# Mutating a nanobody against a YdhG-like domain-containing protein

The target, a YdhG-like domain-containing protein: MGKSVHDLLYDIRQLGEMQFRIIEAVRAVTMETIAPLEEEVKYGGILFTSGVQFGGVFAYKEHVSVEFSQGAKLDDRYGLLEGTGKGRRHLKLRSLSDISAKKLAFYLPLALQAARNCA

The starting nanobody: QVQLVESGGGSAQPGGSLRLSCAVSGSGPNVLVVGWFRQAPGKQRELVARIVPEGGFTNYADSVKGRFTISRDNGWNTVYLQSNSLKPEDSAVYYCNVFALNLALETFYRYWGQGTQVTVSS

Structure prediction before any mutation:
Amino acid sequence: MGKSVHDLLYDIRQLGEMQFRIIEAVRAVTMETIAPLEEEVKYGGILFTSGVQFGGVFAYKEHVSVEFSQGAKLDDRYGLLEGTGKGRRHLKLRSLSDISAKKLAFYLPLALQAARNCA
Amino acid sequence: QVQLVESGGGSAQPGGSLRLSCAVSGSGPNVLVVGWFRQAPGKQRELVARIVPEGGFTNYADSVKGRFTISRDNGWNTVYLQSNSLKPEDSAVYYCNVFALNLALETFYRYWGQGTQVTVSS
């Protein structure tokens, strides 16, 4: 029985309006590109599941991070993913324009595909 | 303002084909997802197909897989739905839908076309 997404978003808005707006945008794009989508508040962020957990979104003091559980295995043709481990990669978003500039809608379906291939 | 113009509807016999077009024009917003939806009389509007212009990822309703193909031109100004092997149950008004980010207004917009009728004789 964890914190609701609504309650988490209220807390994030108190951290910063920019972080709140970016997280809402990430949720909107994820809902539009991934179906079905389940959200769970965990680790201070929102985890994304569609049959398998494939990523999440986390607000920090100066950015929002979109995490991809198996990002190391997806086609990163634009070279925009960050991270150095064996699986997880992320995008750092600092404004709403980064939603488009960092190709979030491109990466989300690939991230789910990569997670499904590893499950 | 984003403007959507659907075309290509009409009548078909079972087994026939129609190609629907959605011309997307206007200024400002980043188009993130384009979809085709349909609504038959007395039923809820349902997703038929969607495409993410960046990268070309597509997704289809189970009822049309293998028969319908969504695609776009190089400039993503026009999105097509090639509807093959038509059945009477495909009869519906087909709507184009655009999900876009408008950076100037810092919000998301969902734009709907006016619809184009597809009628497949029984």
């Amino acid at each position: 029985m964890g914190k609701s997404v609504h309650d988490l978003l209220y807390d994030i808005r108190q951290l910063g309006e920019m972080q709140f707006r970016i997280i809402e945008a990430v949720r909107a794009v994820t809902m539009e590109t991934i179906a079905p989508l389940e959200e769970e508040v965990k680790y201070g962020g929102i985890l994304f599941t569609s049959g398998v957990q494939f990523g999440g979104v986390f607000a920090y003091k100066e950015h929002v991070s979109v995490e991809f559980s198996q990002g190391a295995k997806l086609d990163d043709r634009y070279g925009l993913l960050e991270g150095t481990g064996k699986g997880r990669r992320h995008l750092k978003l600092r404004s709403l324009s980064d939603i488009s500039a960092k190709k979030l809608a491109f990466y989300l379906p690939l991230a789910l595909q990569a997670a499904r291939n590893c499950a | 303002q984003v403007q959507l113009v659907e075309s290509g509807g009409g009548s078909a016999q079972p087994g026939g084909s129609l190609r629907l077009s959605c011309a997307v024009s206007g200024s400002g917003p980043n188009v993130l997802v384009v979809g085709w939806f349909r609504q038959a009389p007395g039923k809820q509007r349902e997703l038929v197909a969607r495409i993410v212009p960046e990268g070309g990822f597509t997704n289809y309703a189970d009822s049309v897989k293998g028969r319908f193909t969504i695609s776009r031109d190089n400039g993503w100004n026009t999105v097509y739905l090639q509807s093959n092997s038509l059945k009477p149950e495909d009869s519906a008004v087909y709507y184009c839908n655009v999900f876009a980010l408008n950076l100037a207004l810092e919000t998301f917009y969902r734009y709907w076309g006016q619809g184009t009728q597809v009628t497949v004789s029984s």

Residues are numbered sequentially along each chain, without an antibody numbering scheme. All structures and binding effects here are computed, and none is measured in the laboratory.

The site is mostly helical. Target Ala28, Val29, Leu96, Ile99, Ala105, Phe106 and Pro109 supply nonpolar surface, while Arg21, Glu32, Thr33, Tyr78, Ser97, Ser100 and Lys103 offer charges and hydrogen bonds. The nanobody engages it mainly through CDR2 and CDR3. Each mutant is compared with the working design, the best sequence so far.

## V52I + F108S

This pair is expected to enhance affinity. In CDR2, Val52 rests against target Ala105 alone, whereas the longer Ile52 also reaches Thr33 and Pro109. In CDR3, Phe108 covers target Ala25, Ala28 and Val29, but Ser108 only grazes Ala28. Better packing at position 52 may outweigh that loss, although this mutant cannot separate the effects. Both mutations enter the working design.

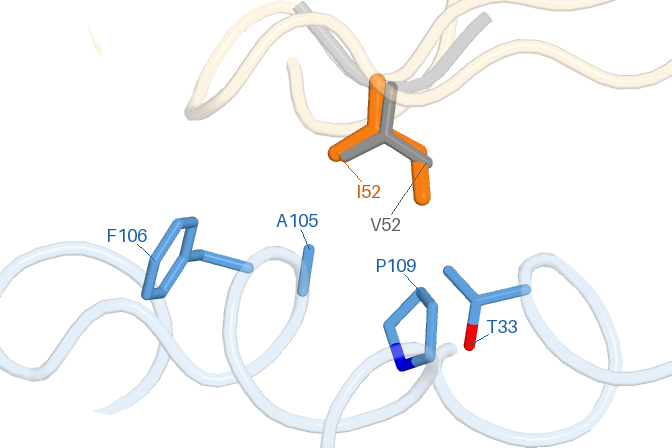
V52I beside target Thr33, Ala105, Phe106 and Pro109, with the old side chain gray, the new one orange and target residues blue. Only one of the repeated predictions is pictured each time, with dashes for its possible hydrogen bonds; only those that persist from model to model count as bonds in the text.

## I52F

By the model, this mutant is far less likely to bind. Binder Ile52 fits against target Thr33, Ala105 and Pro109, but with phenylalanine the nanobody cannot be placed reliably. The rigid ring is probably too large for the space, and Ile52 stays.

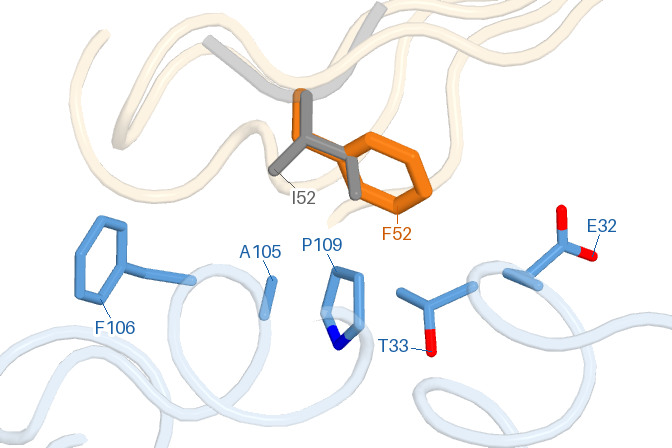
I52F near target Glu32, Thr33, Ala105, Phe106 and Pro109.

## I52V

Predicted affinity is lower on returning to valine. Binder Val52 keeps target Ala105 but loses Thr33 and Pro109, and binder Arg50 also lets go of Thr33. Because the nanobody retains Ser108, this comparison isolates the value of isoleucine, whose extra carbon appears to fill a gap between the target helices. The reversion is dropped.

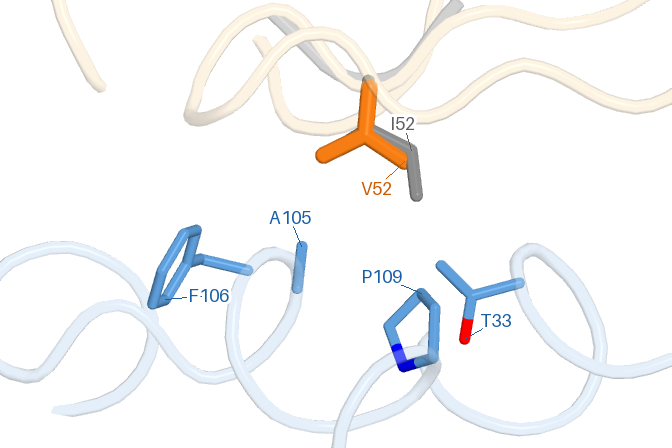
I52V with target Thr33, Ala105, Phe106 and Pro109.

## R50K

R50K is predicted to be beneficial. Arg50 in CDR2 hydrogen-bonds to the backbone of target Glu32 and Thr33 and lies against Thr33. Lys50 keeps only the bond to Glu32, while Asn30 in CDR1 gains a hydrogen bond to target Ser100. The smaller cation may sit more comfortably here, though the local contacts alone do not explain the gain. Lys50 is carried forward.

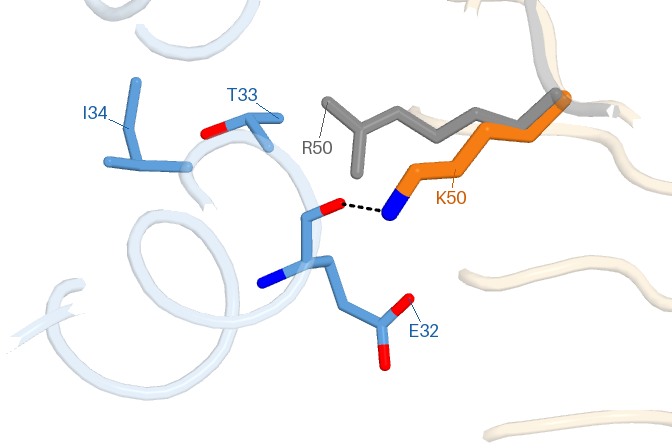
R50K beside target Glu32, Thr33 and Ile34.

## L101I

This exchange is predicted to be neutral. Either side chain at this CDR3 position meets target Leu96 and Ile99, and an added contact between binder Val33 and target Glu32 brings no evident advantage. The nonpolar patch seems to accept either branching pattern. The working design keeps Leu101.

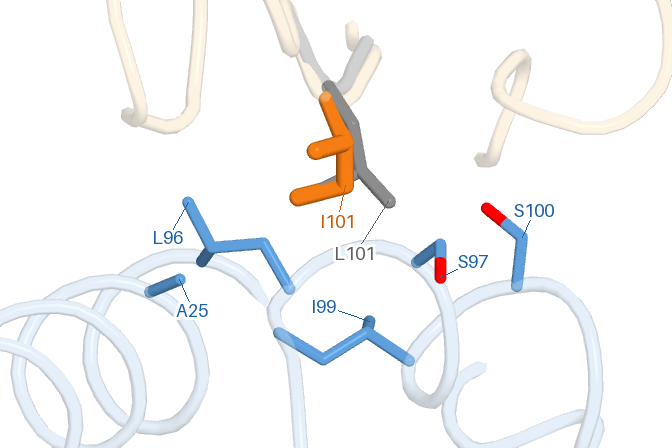
L101I among target Ala25, Leu96, Ser97, Ile99 and Ser100.

## L32F

Phenylalanine here is expected to reduce affinity. Leu32 in CDR1 contacts target Ser100, and Phe32 extends to Val29, Ile99 and Ala105 as well. The wider contact does not account for the result, but fitting the ring may strain the surrounding loops. Touching more of the target is not always an advantage, and Leu32 remains.

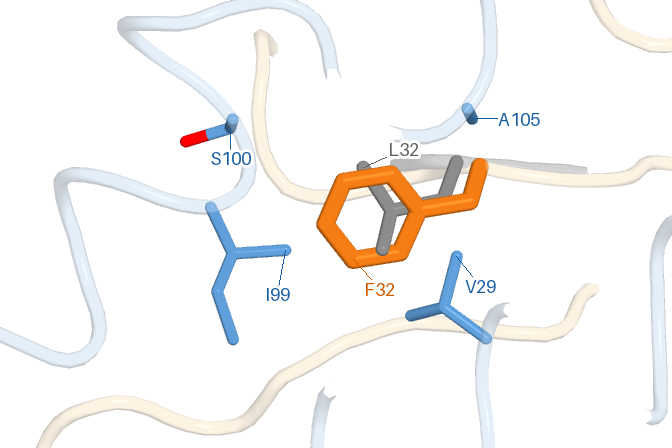
L32F with target Val29, Ile99, Ser100 and Ala105.

## I52Y

I52Y is predicted to be strongly deleterious. The fit of binder Ile52 against target Thr33, Ala105 and Pro109 gives way to a complex too uncertain to interpret. Tyrosine resembles phenylalanine in this respect, suggesting that the bulk of the ring matters more than its hydroxyl. The mutation is set aside.

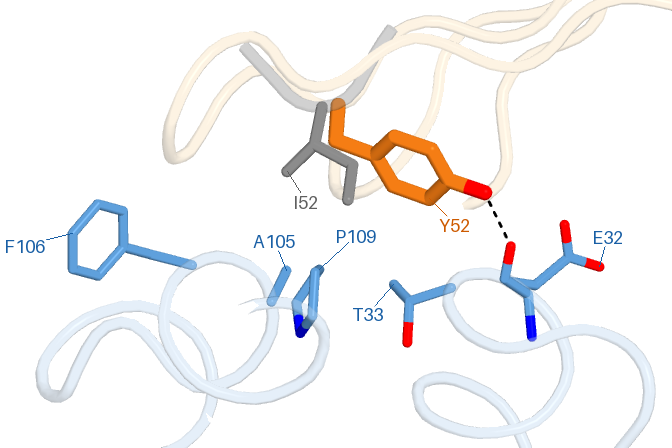
I52Y near target Glu32, Thr33, Ala105, Phe106 and Pro109.

## I52F in the Lys50 background

Predicted affinity is again far lower with phenylalanine. No dependable arrangement emerges to replace the packing of binder Ile52 against target Thr33, Ala105 and Pro109. Shortening the nearby binder residue from Arg50 to Lys50 apparently makes no room for the ring, so isoleucine is retained.

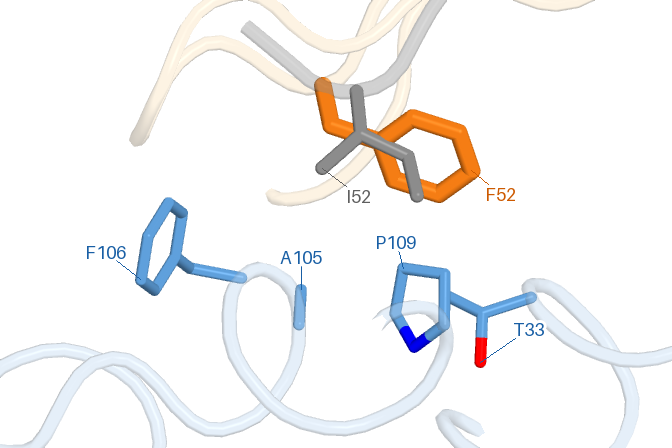
I52F beside target Thr33, Ala105, Phe106 and Pro109.

## F57A + F99L

Together these mutations are expected to reduce affinity greatly. Phe57 in CDR2 lies against target Pro109 and Leu110, whereas Ala57 makes no lasting contact. In CDR3, Leu99 preserves the contacts of Phe99 with target Ala28, Val29 and Glu32. New contacts elsewhere, including a backbone hydrogen bond from binder Leu105 to target Arg21, do not compensate.

Aromatic rings pack well against proline, so losing Phe57 is a plausible cause, but leucine may also cover its patch less fully. Neither mutation is kept.

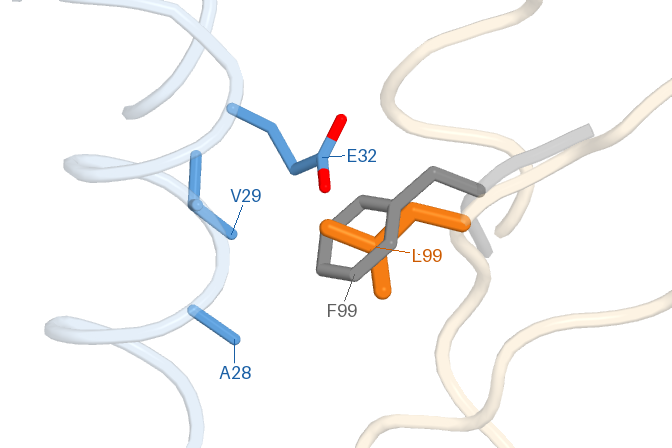
F99L against target Ala28, Val29 and Glu32.

## N30D

The model makes this mutant much less likely to bind. Like Asn30, binder Asp30 hydrogen-bonds to target Ser100, and it adds packing against that residue, so the contacts leave the decline unexplained. One possibility is the cost of drawing a carboxylate out of water without a positive partner. Asn30 stays.

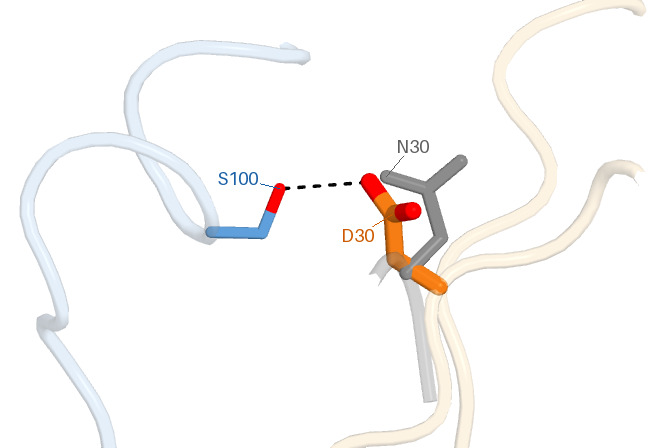
N30D beside target Ser100.

## P53L + E106D

Predicted affinity is higher with this pair. Neither proline nor leucine at CDR2 position 53 contacts the target consistently. In CDR3, Asp106 still rests against target Arg21 but loses the salt bridge made by Glu106, while binder Val33 gains contact with target Glu32.

These changes offer no clear explanation. Replacing proline could let CDR2 settle differently, but neither mutation is examined alone. Both join the working design.

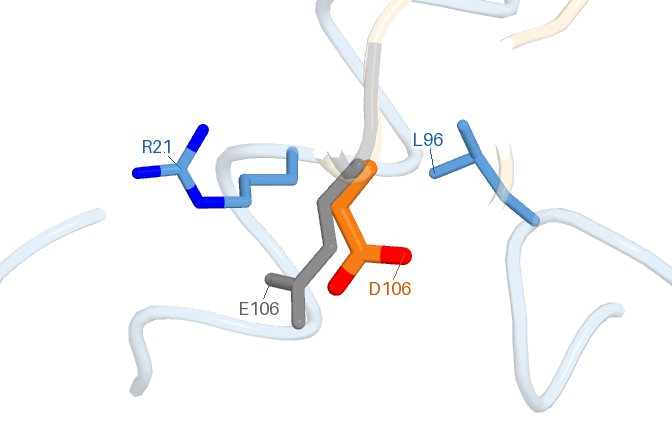
E106D with target Arg21 and Leu96.

## K50F + L105W

This combination is predicted to be highly deleterious. Binder Lys50 forms a salt bridge with target Glu32 and a hydrogen bond to its backbone. Phe50 can do neither and instead meets target Val29 and Ala105. In CDR3, Leu105 only brushes target Arg21, whereas Trp105 makes a backbone hydrogen bond to target His6.

The whole nanobody sits differently, perhaps because a polar anchor is lost, although the bulky tryptophan may contribute. The working design is unchanged.

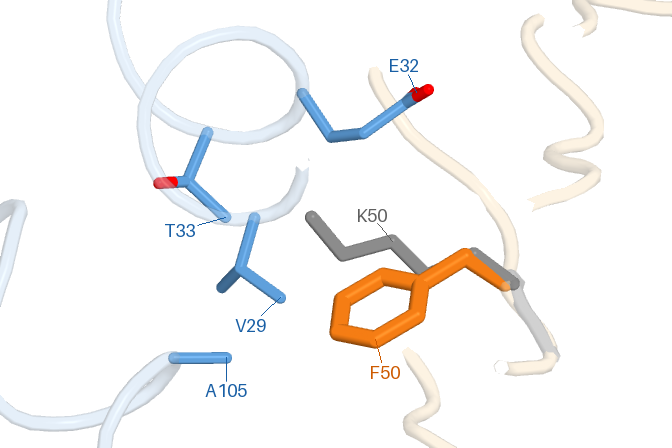
K50F near target Val29, Glu32, Thr33 and Ala105, with the old binder laid onto the new pose.

## T107L

Leucine at this position is expected to reduce affinity. Thr107 in CDR3 has only glancing contact with target Leu96, and Leu107 finds no steady partner, although binder Tyr109 now reaches target Ala28. The contacts explain little; the small, branched threonine may help shape the loop. Thr107 is retained.

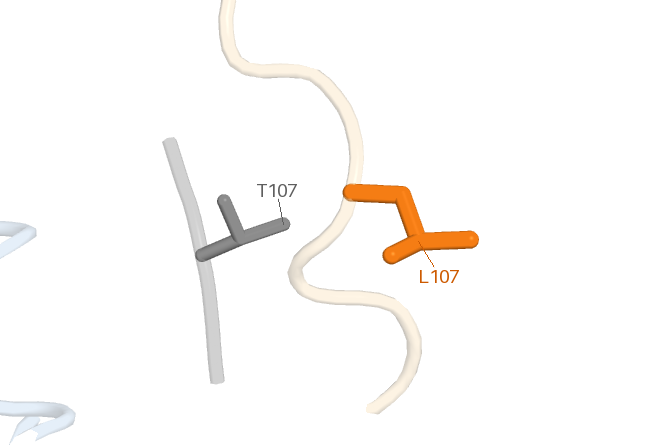
T107L with the old binder laid onto the new pose and no target residue close enough to draw.

## E54M + L103V

Predicted affinity is much lower for this double mutant. Glu54 in CDR2 hydrogen-bonds to target Tyr78, forms a salt bridge with Lys103 and lies against Phe106. Uncharged Met54 keeps only the Phe106 contact. In CDR3, shortening Leu103 to valine preserves contact with target Ser97 but gives up Leu96.

Either loss could matter, and added packing by binder Leu32 and Phe57 does not offset them. Both mutations are discarded.

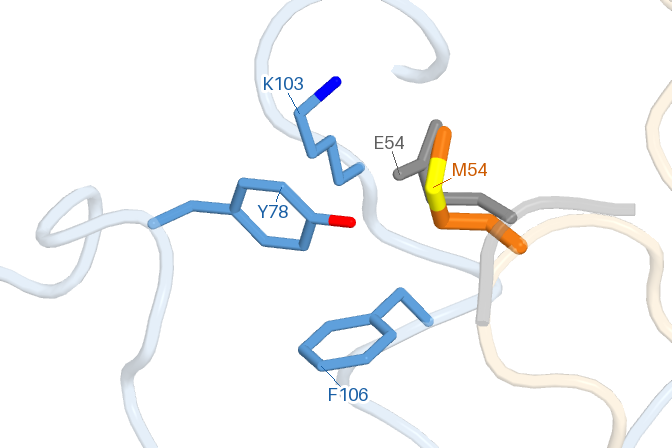
E54M with target Tyr78, Lys103 and Phe106.

## F99K + L103Y

With these mutations, the nanobody is far less likely to bind, by the model. Binder Phe99 covers target Ala28, Val29 and Glu32, and binder Leu103 meets target Leu96 and Ser97, but the mutant has no trustworthy placement. Lysine may bring charge onto a largely nonpolar patch, and tyrosine may crowd its neighbors. Their effects cannot be separated, and neither is adopted.

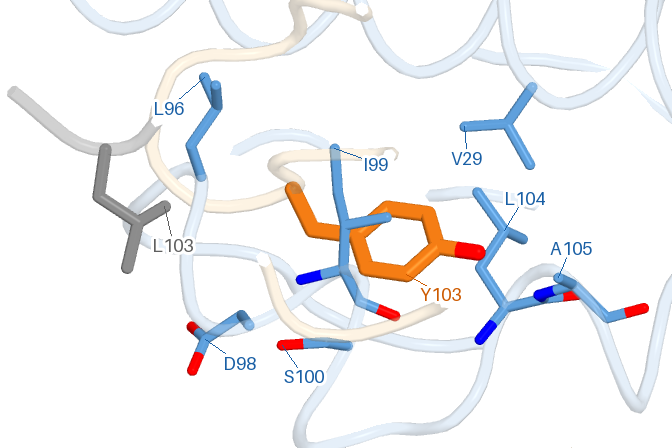
L103Y near target Leu96, Asp98, Ile99 and Ser100, with the mutant laid onto the earlier design's pose.

## The final design: R50K + V52I + P53L + E106D + F108S

The best design overall: QVQLVESGGGSAQPGGSLRLSCAVSGSGPNVLVVGWFRQAPGKQRELVAKIILEGGFTNYADSVKGRFTISRDNGWNTVYLQSNSLKPEDSAVYYCNVFALNLALDTSYRYWGQGTQVTVSS

Its predicted affinity is far higher than that of the starting nanobody, and its interface is modelled with confidence.

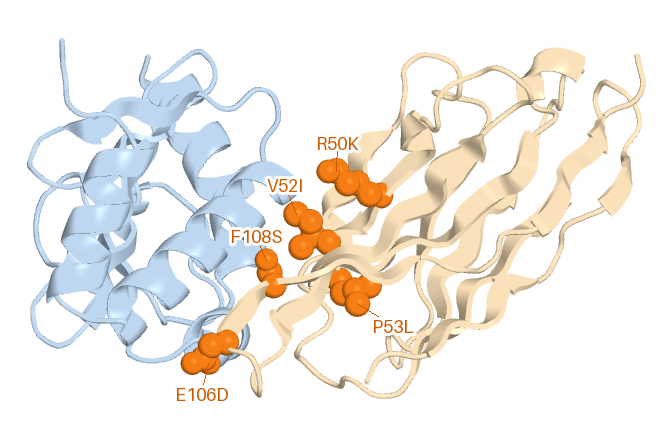
The final complex, with the target pale blue, the binder pale orange and side chains that differ from the start as orange spheres.

## What this target wants from a binder

The predictions favor nonpolar side chains sized to fit the target helices. The clearest case is binder position 52, where isoleucine spans target Thr33, Ala105 and Pro109, valine falls short and aromatic rings appear too large. The favored design also keeps Phe57 against target Pro109, Phe99 over target Ala28 and Val29, and Leu103 against target Leu96, although these positions are changed only in pairs. Binder position 101 accepts leucine or isoleucine beside target Ile99.

Around this packing, the predictions favor complementary charges. Binder Lys50, preferred over arginine, joins binder Arg110 at target Glu32, while binder Glu54 pairs with target Tyr78 and Lys103. Binder Leu53, Asp106 and Ser108 belong to beneficial pairs, but their individual worth is unknown.

The model disfavors phenylalanine at binder position 32, phenylalanine or tyrosine at 52, aspartate at 30 and leucine at 107. It also disfavors the combinations that remove the charge at binder position 50 or 54, or the rings at 57 and 99.